# A minibinder at a strand edge of an L,D-transpeptidase

The surface covered by the binder was a patch of β-strands and neighbouring loops on an L,D-transpeptidase from Actinomycetes. It presented exposed backbone, several nonpolar side chains and a positively charged arginine to a minibinder of 63 residues. All structures and binding outcomes described here were computed, not measured.

Target sequence: MTQAELARCPAESVACVDLAAHTAWLQRDGEVLTGPVEMLPGADTFKRPPGPDSSATPTGSFHVLRKDKDGYSTEFHEPMNHAVYFAPGGIAFHEGSLTTSSNGCIHLSAADATTFFDTLRIGDGVTVF

Starting binder sequence: MAKYRVWLSNGESYDADSLEEVLEVVEKYVEDEDELVVIHKFGEDGSSAYEYMSKKEVKELVQ

The predicted pose of the binder on its target:
């Protein structure tokens, strides 16, 4: 991971997501604690436009809203295990396929989703770039 | 046009025309005191501001 990539995530953010690289990491005061790990975001190629009704993962500065170890998406009828919600529209980190695009959430392996869930606290900063 | 939109963590949203109405939404739908909502404030000039707030923080704004 380059210094330029690290610099795009402010030191106050605890979770960082690089959409172009398909990687995410955890940090404290700008020091990397975990990762980078593989993730799969929402696909730009789905027919929905960006935003709450789209499959694209939003960029910006966010904060953890809620955590749900056994989450479930009623909209998409799928489990969202180890969910960490951070953006409007029900956008969360959770365990899911790293090969089948999400509907805007950030899929992590089961192990990495557990690490993110155990590390992130409500209110922690999340930067997606 | 609404002045506020309250985004719940589950992806549901509710429009509100005052901070008192924002508080009504939060009190009705947010059970966990630690849980945050996102409040989208619509500016008269078409600008948007987003704030992450707990139920307690919303109560403090309304007073």
């Amino acid at each position: 991971m380059t210094q330029a990539e690290l610099a795009r995530c402010p030191a106050e953010s605890v979770a960082c997501v690089d959409l172009a690289a398909h990687t995410a990491w955890l940090q404290r005061d700008g020091e990397v604690l975990t990762g980078p790990v593989e993730m799969l975001p929402g696909a730009d190629t789905f027919k929905r436009p960006p935003g709450p009704d789209s499959s694209a993962t939003p960029t910006g500065s966010f904060h953890v809203l809620r955590k749900d170890k056994d989450g479930y998406s009623t909209e998409f009828h799928e489990p969202m295990n180890h969910a960490v919600y951070f953006a409007p529209g029900g956008i969360a980190f959770h365990e899911g396929s790293l090969t089948t695009s999400s509907n805007g959430c950030i899929h992590l392996s089961a192990a990495d989703a557990t690490t993110f869930f155990d590390t992130l606290r409500i209110g922690d900063g999340v930067t997606v770039f | 046009m609404a002045k506020y939109r309250v985004w719940l963590s589950n992806g549901e949203s509710y429009d509100a025309d005052s901070l008192e109405e924002v508080l009504e939404v939060v009190e009705k739908y947010v059970e966990d005191e630690d849980e945050l909502v996102v409040i989208h404030k619509f500016g008269e000039d078409g600008s948007s501001a987003y704030e992450y707030m707990s139920k307690k923080e919303v109560k403090e704004l309304v007073q």

In the starting model, Leu36 on the binder's third strand formed a backbone-to-backbone hydrogen bond with target Leu65 and rested against target Leu65 and Ile122. Nearby, binder Val38 met target Leu65 and Pro88, and binder Glu35 formed a salt bridge with target Arg66. Tyr52, on the binder's fourth strand, lay against target Phe62, His63 and Leu65 and hydrogen-bonded to the backbone of target His63 and Phe86. Trp7, on the binder's first strand, covered target Pro52 and Pro88, while Ser9 in the following loop touched target Leu65 and hydrogen-bonded to target Arg66.

Each variant was made by editing the running best, initially the starting binder, and was then compared with it.

## The aromatic contacts and the third strand

One would expect the variant with tyrosine in place of Trp7 and phenylalanine in place of Tyr52 to bind more weakly than the running best. The first edit shrank the ring that had covered target Pro52 and Pro88, and the second removed a hydroxyl capable of hydrogen bonding to the target backbone. The variant could not be placed reliably on the target, and this comparison alone did not separate the two edits.

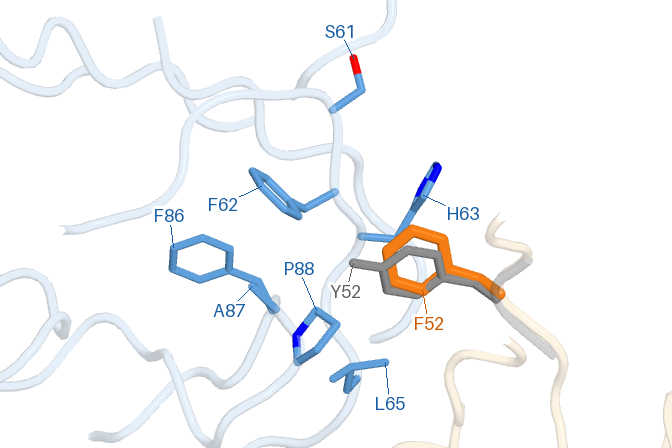
Phenylalanine (new side chain, orange) in place of Tyr52 (old side chain, gray), overlaid on the earlier pose near target Phe62, His63, Leu65 and Phe86 (blue). These views use one predicted model apiece and draw its polar contacts as dashes; only those that persist from model to model count as bonds in the text.

With alanine in place of Leu36, predicted recognition of the target was far poorer. The leucine had lain against target Leu65 and Ile122, but no dependable binding arrangement emerged for the variant. Alanine can make the same backbone hydrogen bond, so the loss probably came from leaving only a methyl group to cover two nonpolar target residues.

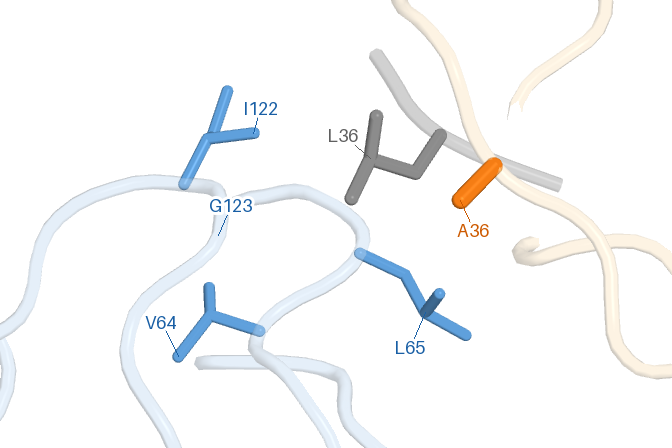
Alanine in place of Leu36, beside target Val64, Leu65, Ile122 and Gly123.

For lysine in place of Leu36, the takeaway was that modelled binding deteriorated sharply. The new contacts were uncertain. Lysine has a long hydrocarbon stem, but it lacks leucine's branch and ends in a charge, which plausibly made it a poor partner for target Leu65 and Ile122.

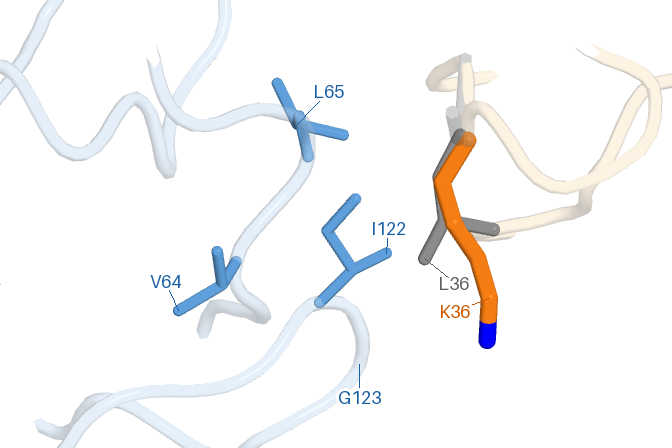
Lysine in place of Leu36, superimposed on the earlier pose near target Leu65 and Ile122.

The variant with tryptophan in place of Gly11 and isoleucine in place of Val37 was predicted to bind much worse. Gly11, on the binder's second strand, had only grazed target Gly89 and Gly90, and binder Val37 had made slight contact with target Leu65. Both edits added bulk, which might have crowded the interface or disturbed the binder's sheet. With no trustworthy model of the complex, the cause remained open.

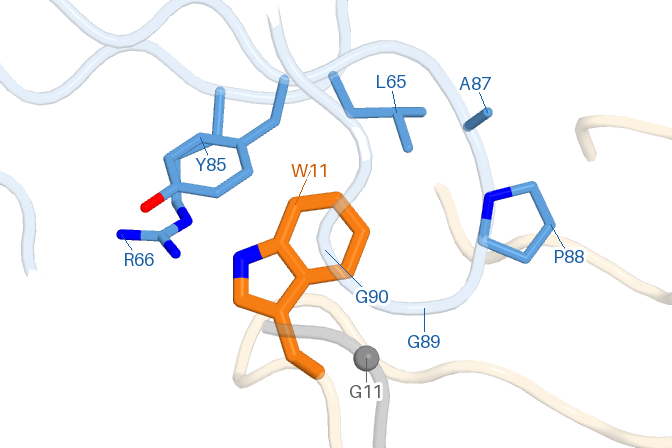
Tryptophan in place of Gly11, with target residues including Tyr85, Pro88, Gly89 and Gly90.

With tyrosine in place of Trp7 as its only edit, the binder outperformed the running best in the prediction. The smaller ring stayed against target Pro88 and gave up target Pro52. Aromatic faces pair well with proline rings, and tyrosine may have fitted this one more comfortably, although the contacts alone did not explain the gain. This variant became the running best. It differed from the weaker first variant only at binder position 52, which traced that earlier loss to the phenylalanine.

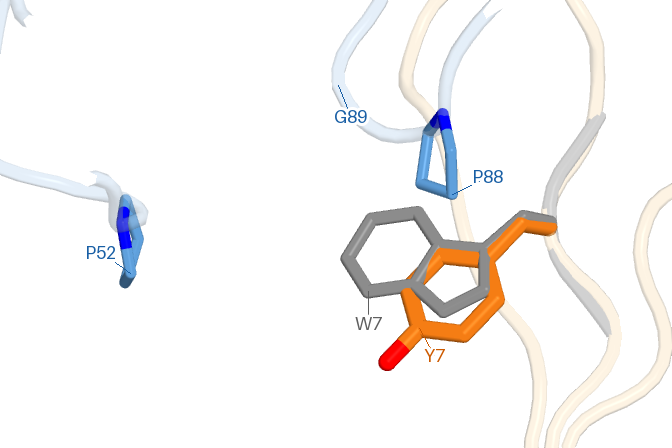
Tyrosine in place of Trp7, with target Pro52, Pro88 and Gly89.

When the binder received glutamine in place of Asp34 and phenylalanine in place of Tyr52, its computed affinity fell steeply. Asp34, in a binder loop, had merely brushed target Ile122. Binder Tyr52 had lain against target Phe62, His63 and Leu65 and, in the running best, hydrogen-bonded to the backbone of target Phe86. The variant's placement was unresolved. The earlier phenylalanine result made the missing hydroxyl the likelier cause, though the loop edit could have contributed.

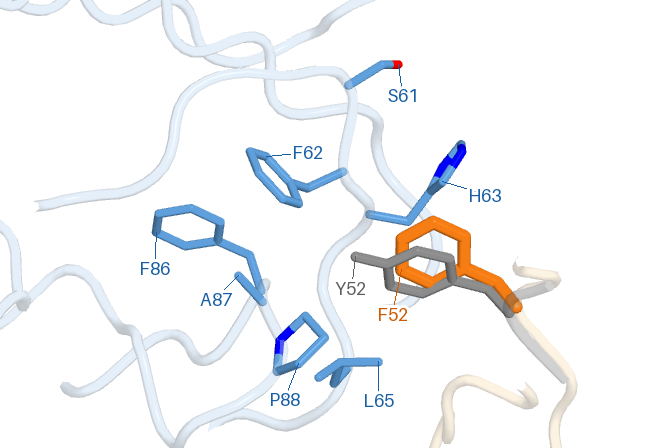
Phenylalanine in place of Tyr52, laid over the earlier pose among target Phe62, His63, Leu65 and Phe86.

One would expect the variant with glutamine in place of Tyr52 to bind far more weakly than the running best. Its contacts could not be established. Glutamine can form hydrogen bonds, but it is shorter than tyrosine and has no ring to lay against target Phe62, His63 and Leu65. Taken with the phenylalanine result, this suggested that the site needed both an aromatic surface and a polar tip held within reach of the target backbone.

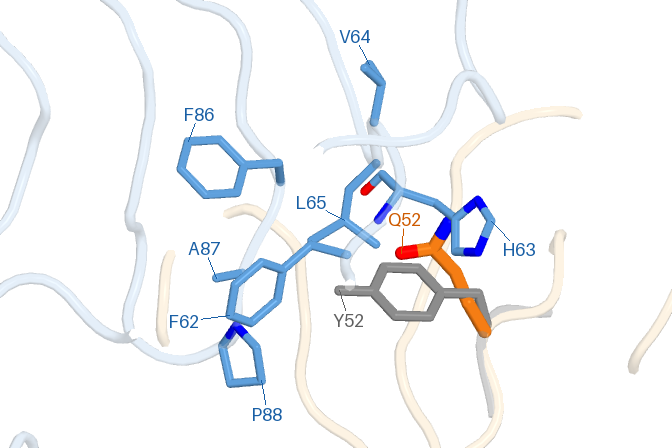
Glutamine in place of Tyr52, overlaid on the earlier pose near target Phe62, His63, Leu65 and Phe86.

With phenylalanine in place of Leu36, modelled recognition was much poorer, and no well-defined complex was found. The edit kept a nonpolar side chain at the position facing target Leu65 and Ile122, but exchanged a compact branch for a broad, rigid ring. Since smaller, charged and aromatic replacements had all fared badly, shape appeared to matter here alongside hydrophobicity.

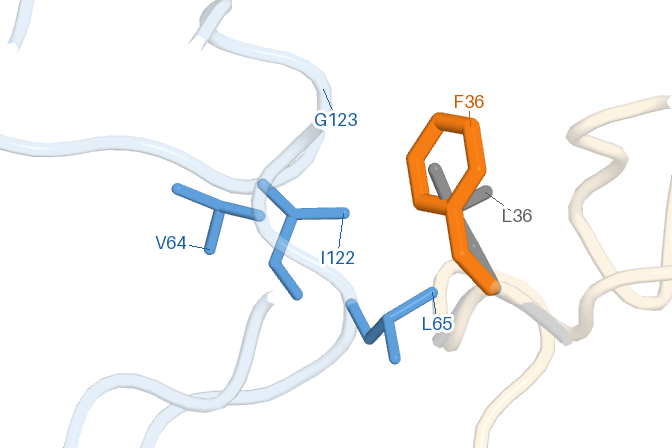
Phenylalanine in place of Leu36, set onto the earlier pose beside target Leu65, Ile122 and Gly123.

## The binder loop beside target Arg66

For glutamine in place of Tyr7 together with asparagine in place of Ser9, the prediction was that binding deteriorated greatly. Binder Tyr7 had covered target Pro88, while binder Ser9 had nestled among target Leu65, Arg66 and Tyr85, hydrogen bonding to the arginine. The new side chains could not be located with any certainty. Losing the ring, enlarging the loop residue, or both could have been responsible.

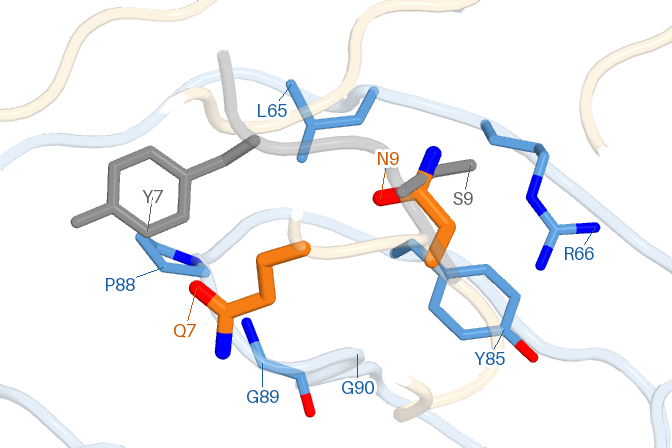
Asparagine in place of Ser9 and glutamine in place of Tyr7, with target Leu65, Arg66, Tyr85 and Pro88.

The variant with alanine in place of Ser9 was predicted to bind better. Alanine kept the contacts with target Leu65, Arg66 and Tyr85 while giving up the hydrogen bond. A hydroxyl must shed water to enter an interface, and the serine's bond may not have repaid that cost. A methyl group could sit against the nonpolar parts of these residues without such a penalty. Ala9 joined Tyr7 in the running best.

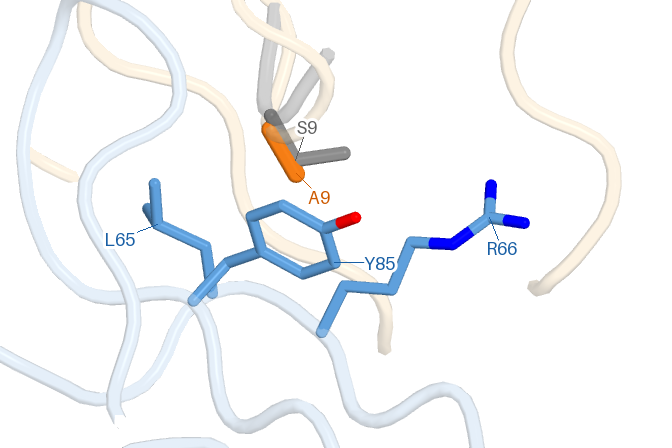
Alanine in place of Ser9, with target Leu65, Arg66 and Tyr85.

Assessed with glycine in place of Ala9 and phenylalanine in place of Leu36, the binder fell far short of the running best in predicted binding. Where alanine had fitted closely, glycine only skimmed target Leu65, Arg66 and Tyr85, along with target Gly90. Binder Phe36 kept the backbone hydrogen bond and the contacts with target Leu65 and Ile122, and also reached target Gly123. Touching more of the target evidently did not ensure a better fit. Because phenylalanine had already been damaging by itself, the glycine's share of the loss was unknown.

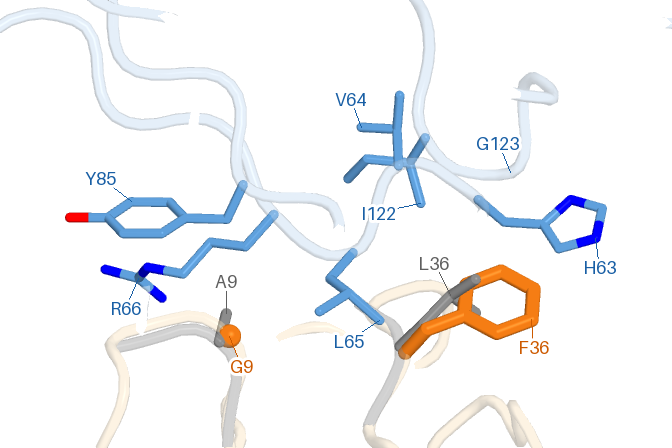
Phenylalanine in place of Leu36 and glycine in place of Ala9, with target Leu65, Arg66, Tyr85, Ile122 and Gly123.

## Target Pro88 and the margins of the interface

When the binder was given methionine in place of Tyr50, its predicted affinity held about level. The tyrosine, on the binder's fourth strand, had made no lasting contact with the target, whereas the flexible, nonpolar methionine settled against target Pro88. The added contact brought no clear benefit, and the running best kept Tyr50.

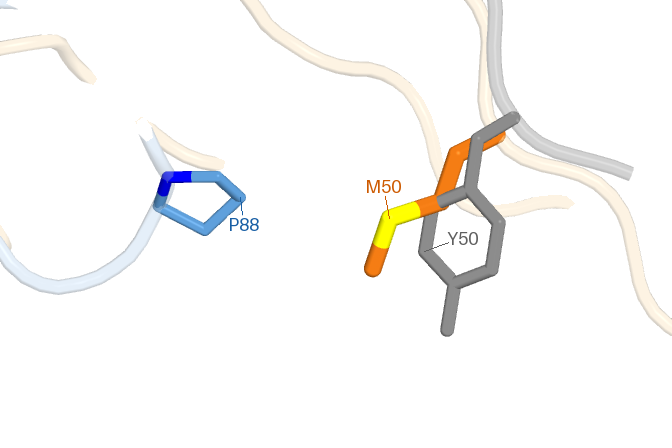
Methionine in place of Tyr50, with target Pro88.

One would expect much weaker binding from the variant with leucine in place of Tyr7 and tryptophan in place of Asp34. Leucine removed the aromatic face that had met target Pro88, and tryptophan put a bulky ring at a loop position that had only lightly touched target Ile122. The modelling gave no reliable arrangement, and either edit might have caused the loss.

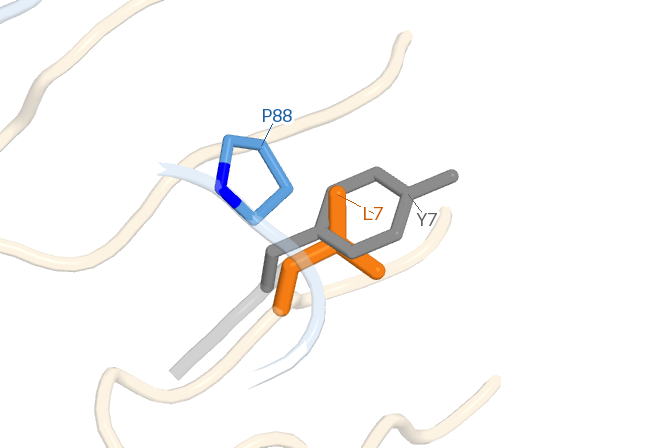
Leucine in place of Tyr7, with target Pro88.

In the variant with asparagine in place of Tyr7 and aspartate in place of Glu35, computed recognition was poorer. Binder Asn7 still lay against target Pro88, and binder Asp35 preserved both the packing and the salt bridge with target Arg66. The partners were thus unchanged, so any explanation had to be subtler. A small amide may have covered the proline less well than a ring, or the shorter acid may have met the arginine at a less favorable angle.

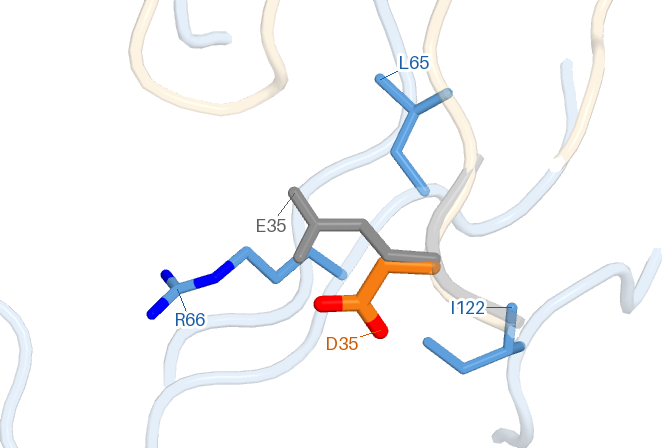
Aspartate in place of Glu35, with target Leu65, Arg66 and Ile122.

For threonine in place of Ser18, the takeaway was that predicted binding held roughly steady. Neither side chain made persistent contact with the target from this binder loop. Elsewhere, binder Tyr52 regained a hydrogen bond to the backbone of target His63, without evident benefit, and the edit was not carried forward.

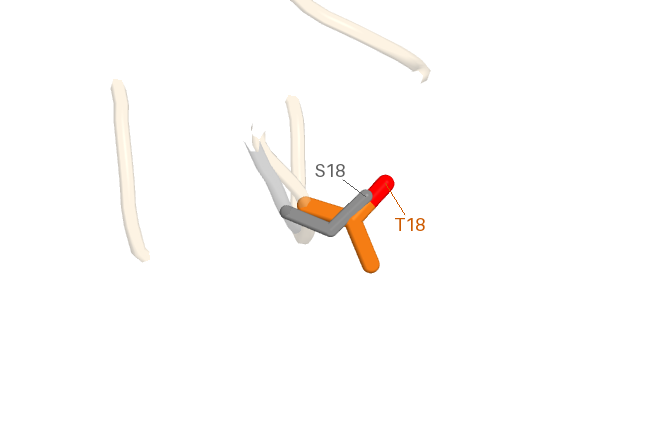
Threonine in place of Ser18, with no target residue near enough to be drawn.

The variant with leucine in place of Gly11 and asparagine in place of Tyr52 bound far worse, according to the prediction. Its position on the target was uncertain. Asparagine was probably too short to reproduce the tyrosine's packing and its hydrogen bond to target Phe86, in keeping with the glutamine result. Leucine also added bulk beside target Gly89 and Gly90, and the two effects could not be separated.

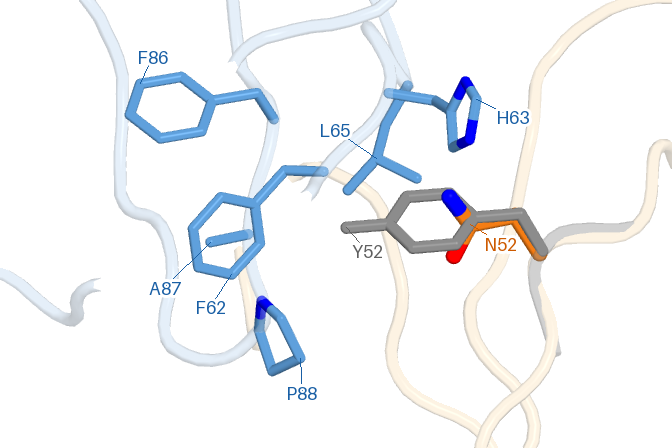
Asparagine in place of Tyr52, superimposed on the earlier pose near target Phe62, His63, Leu65 and Phe86.

Assessed with glutamate in place of His40 and methionine in place of Tyr50, the binder outperformed the running best in modelled binding. Neither original residue had engaged the target consistently. Glu40, on the binder's third strand, did not do so either, and Met50 only brushed target Pro88. Since methionine alone had made little difference, the gain seemed to depend on the glutamate, by itself or in combination with it, but the contacts did not reveal why. Both edits were kept.

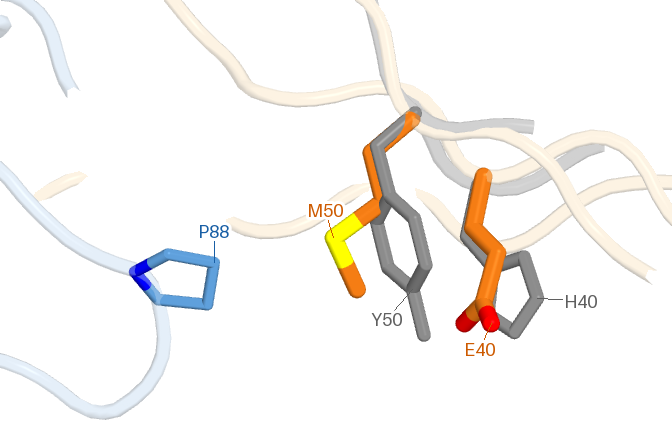
Methionine in place of Tyr50 and glutamate in place of His40, with target Pro88.

## The interface as a whole

The best design overall carried tyrosine in place of Trp7, alanine in place of Ser9, glutamate in place of His40 and methionine in place of Tyr50. It was predicted to bind far better than the starting binder, and its modelled interface was well defined.

Final binder sequence: MAKYRVYLANGESYDADSLEEVLEVVEKYVEDEDELVVIEKFGEDGSSAMEYMSKKEVKELVQ

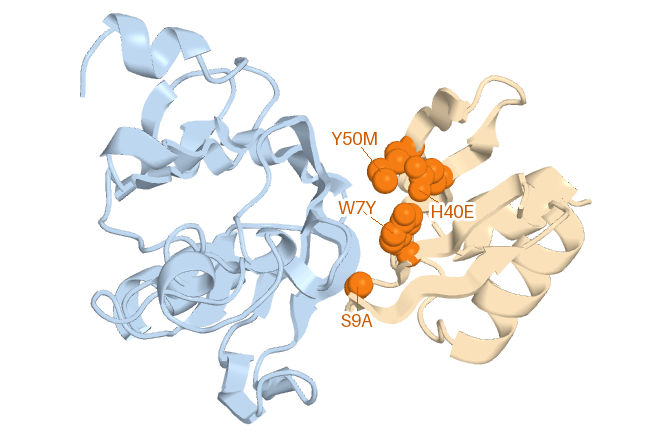
The whole final complex, with the target pale blue, the binder pale orange and the side chains that differ from the start as orange spheres.

The predictions favored a binder built around target Leu65. At binder position 36 they preferred leucine, pairing with that residue's backbone and fitting against it and target Ile122. At binder position 52 they preferred tyrosine, with its ring against target Phe62, His63 and Leu65 and a hydrogen bond to the backbone of target Phe86. Tyrosine at binder position 7 suited target Pro88, and a small, nonpolar alanine at binder position 9 suited target Leu65, Arg66 and Tyr85. Binder Glu35 supplied the salt bridge to target Arg66, and binder Val38, which was never edited, also met target Pro88. Binder Glu40 and Met50 were favored together despite having little contact with the target.

The clearest things to avoid, by these predictions, were a very small, charged or aromatic side chain at binder position 36 and the loss of either the ring or the hydroxyl at position 52. Nonaromatic residues at binder position 7, glycine or asparagine at 9, larger residues at 11 or 34, and a shorter acid at 35 also accompanied weaker predicted binding, though each was tried only alongside another edit.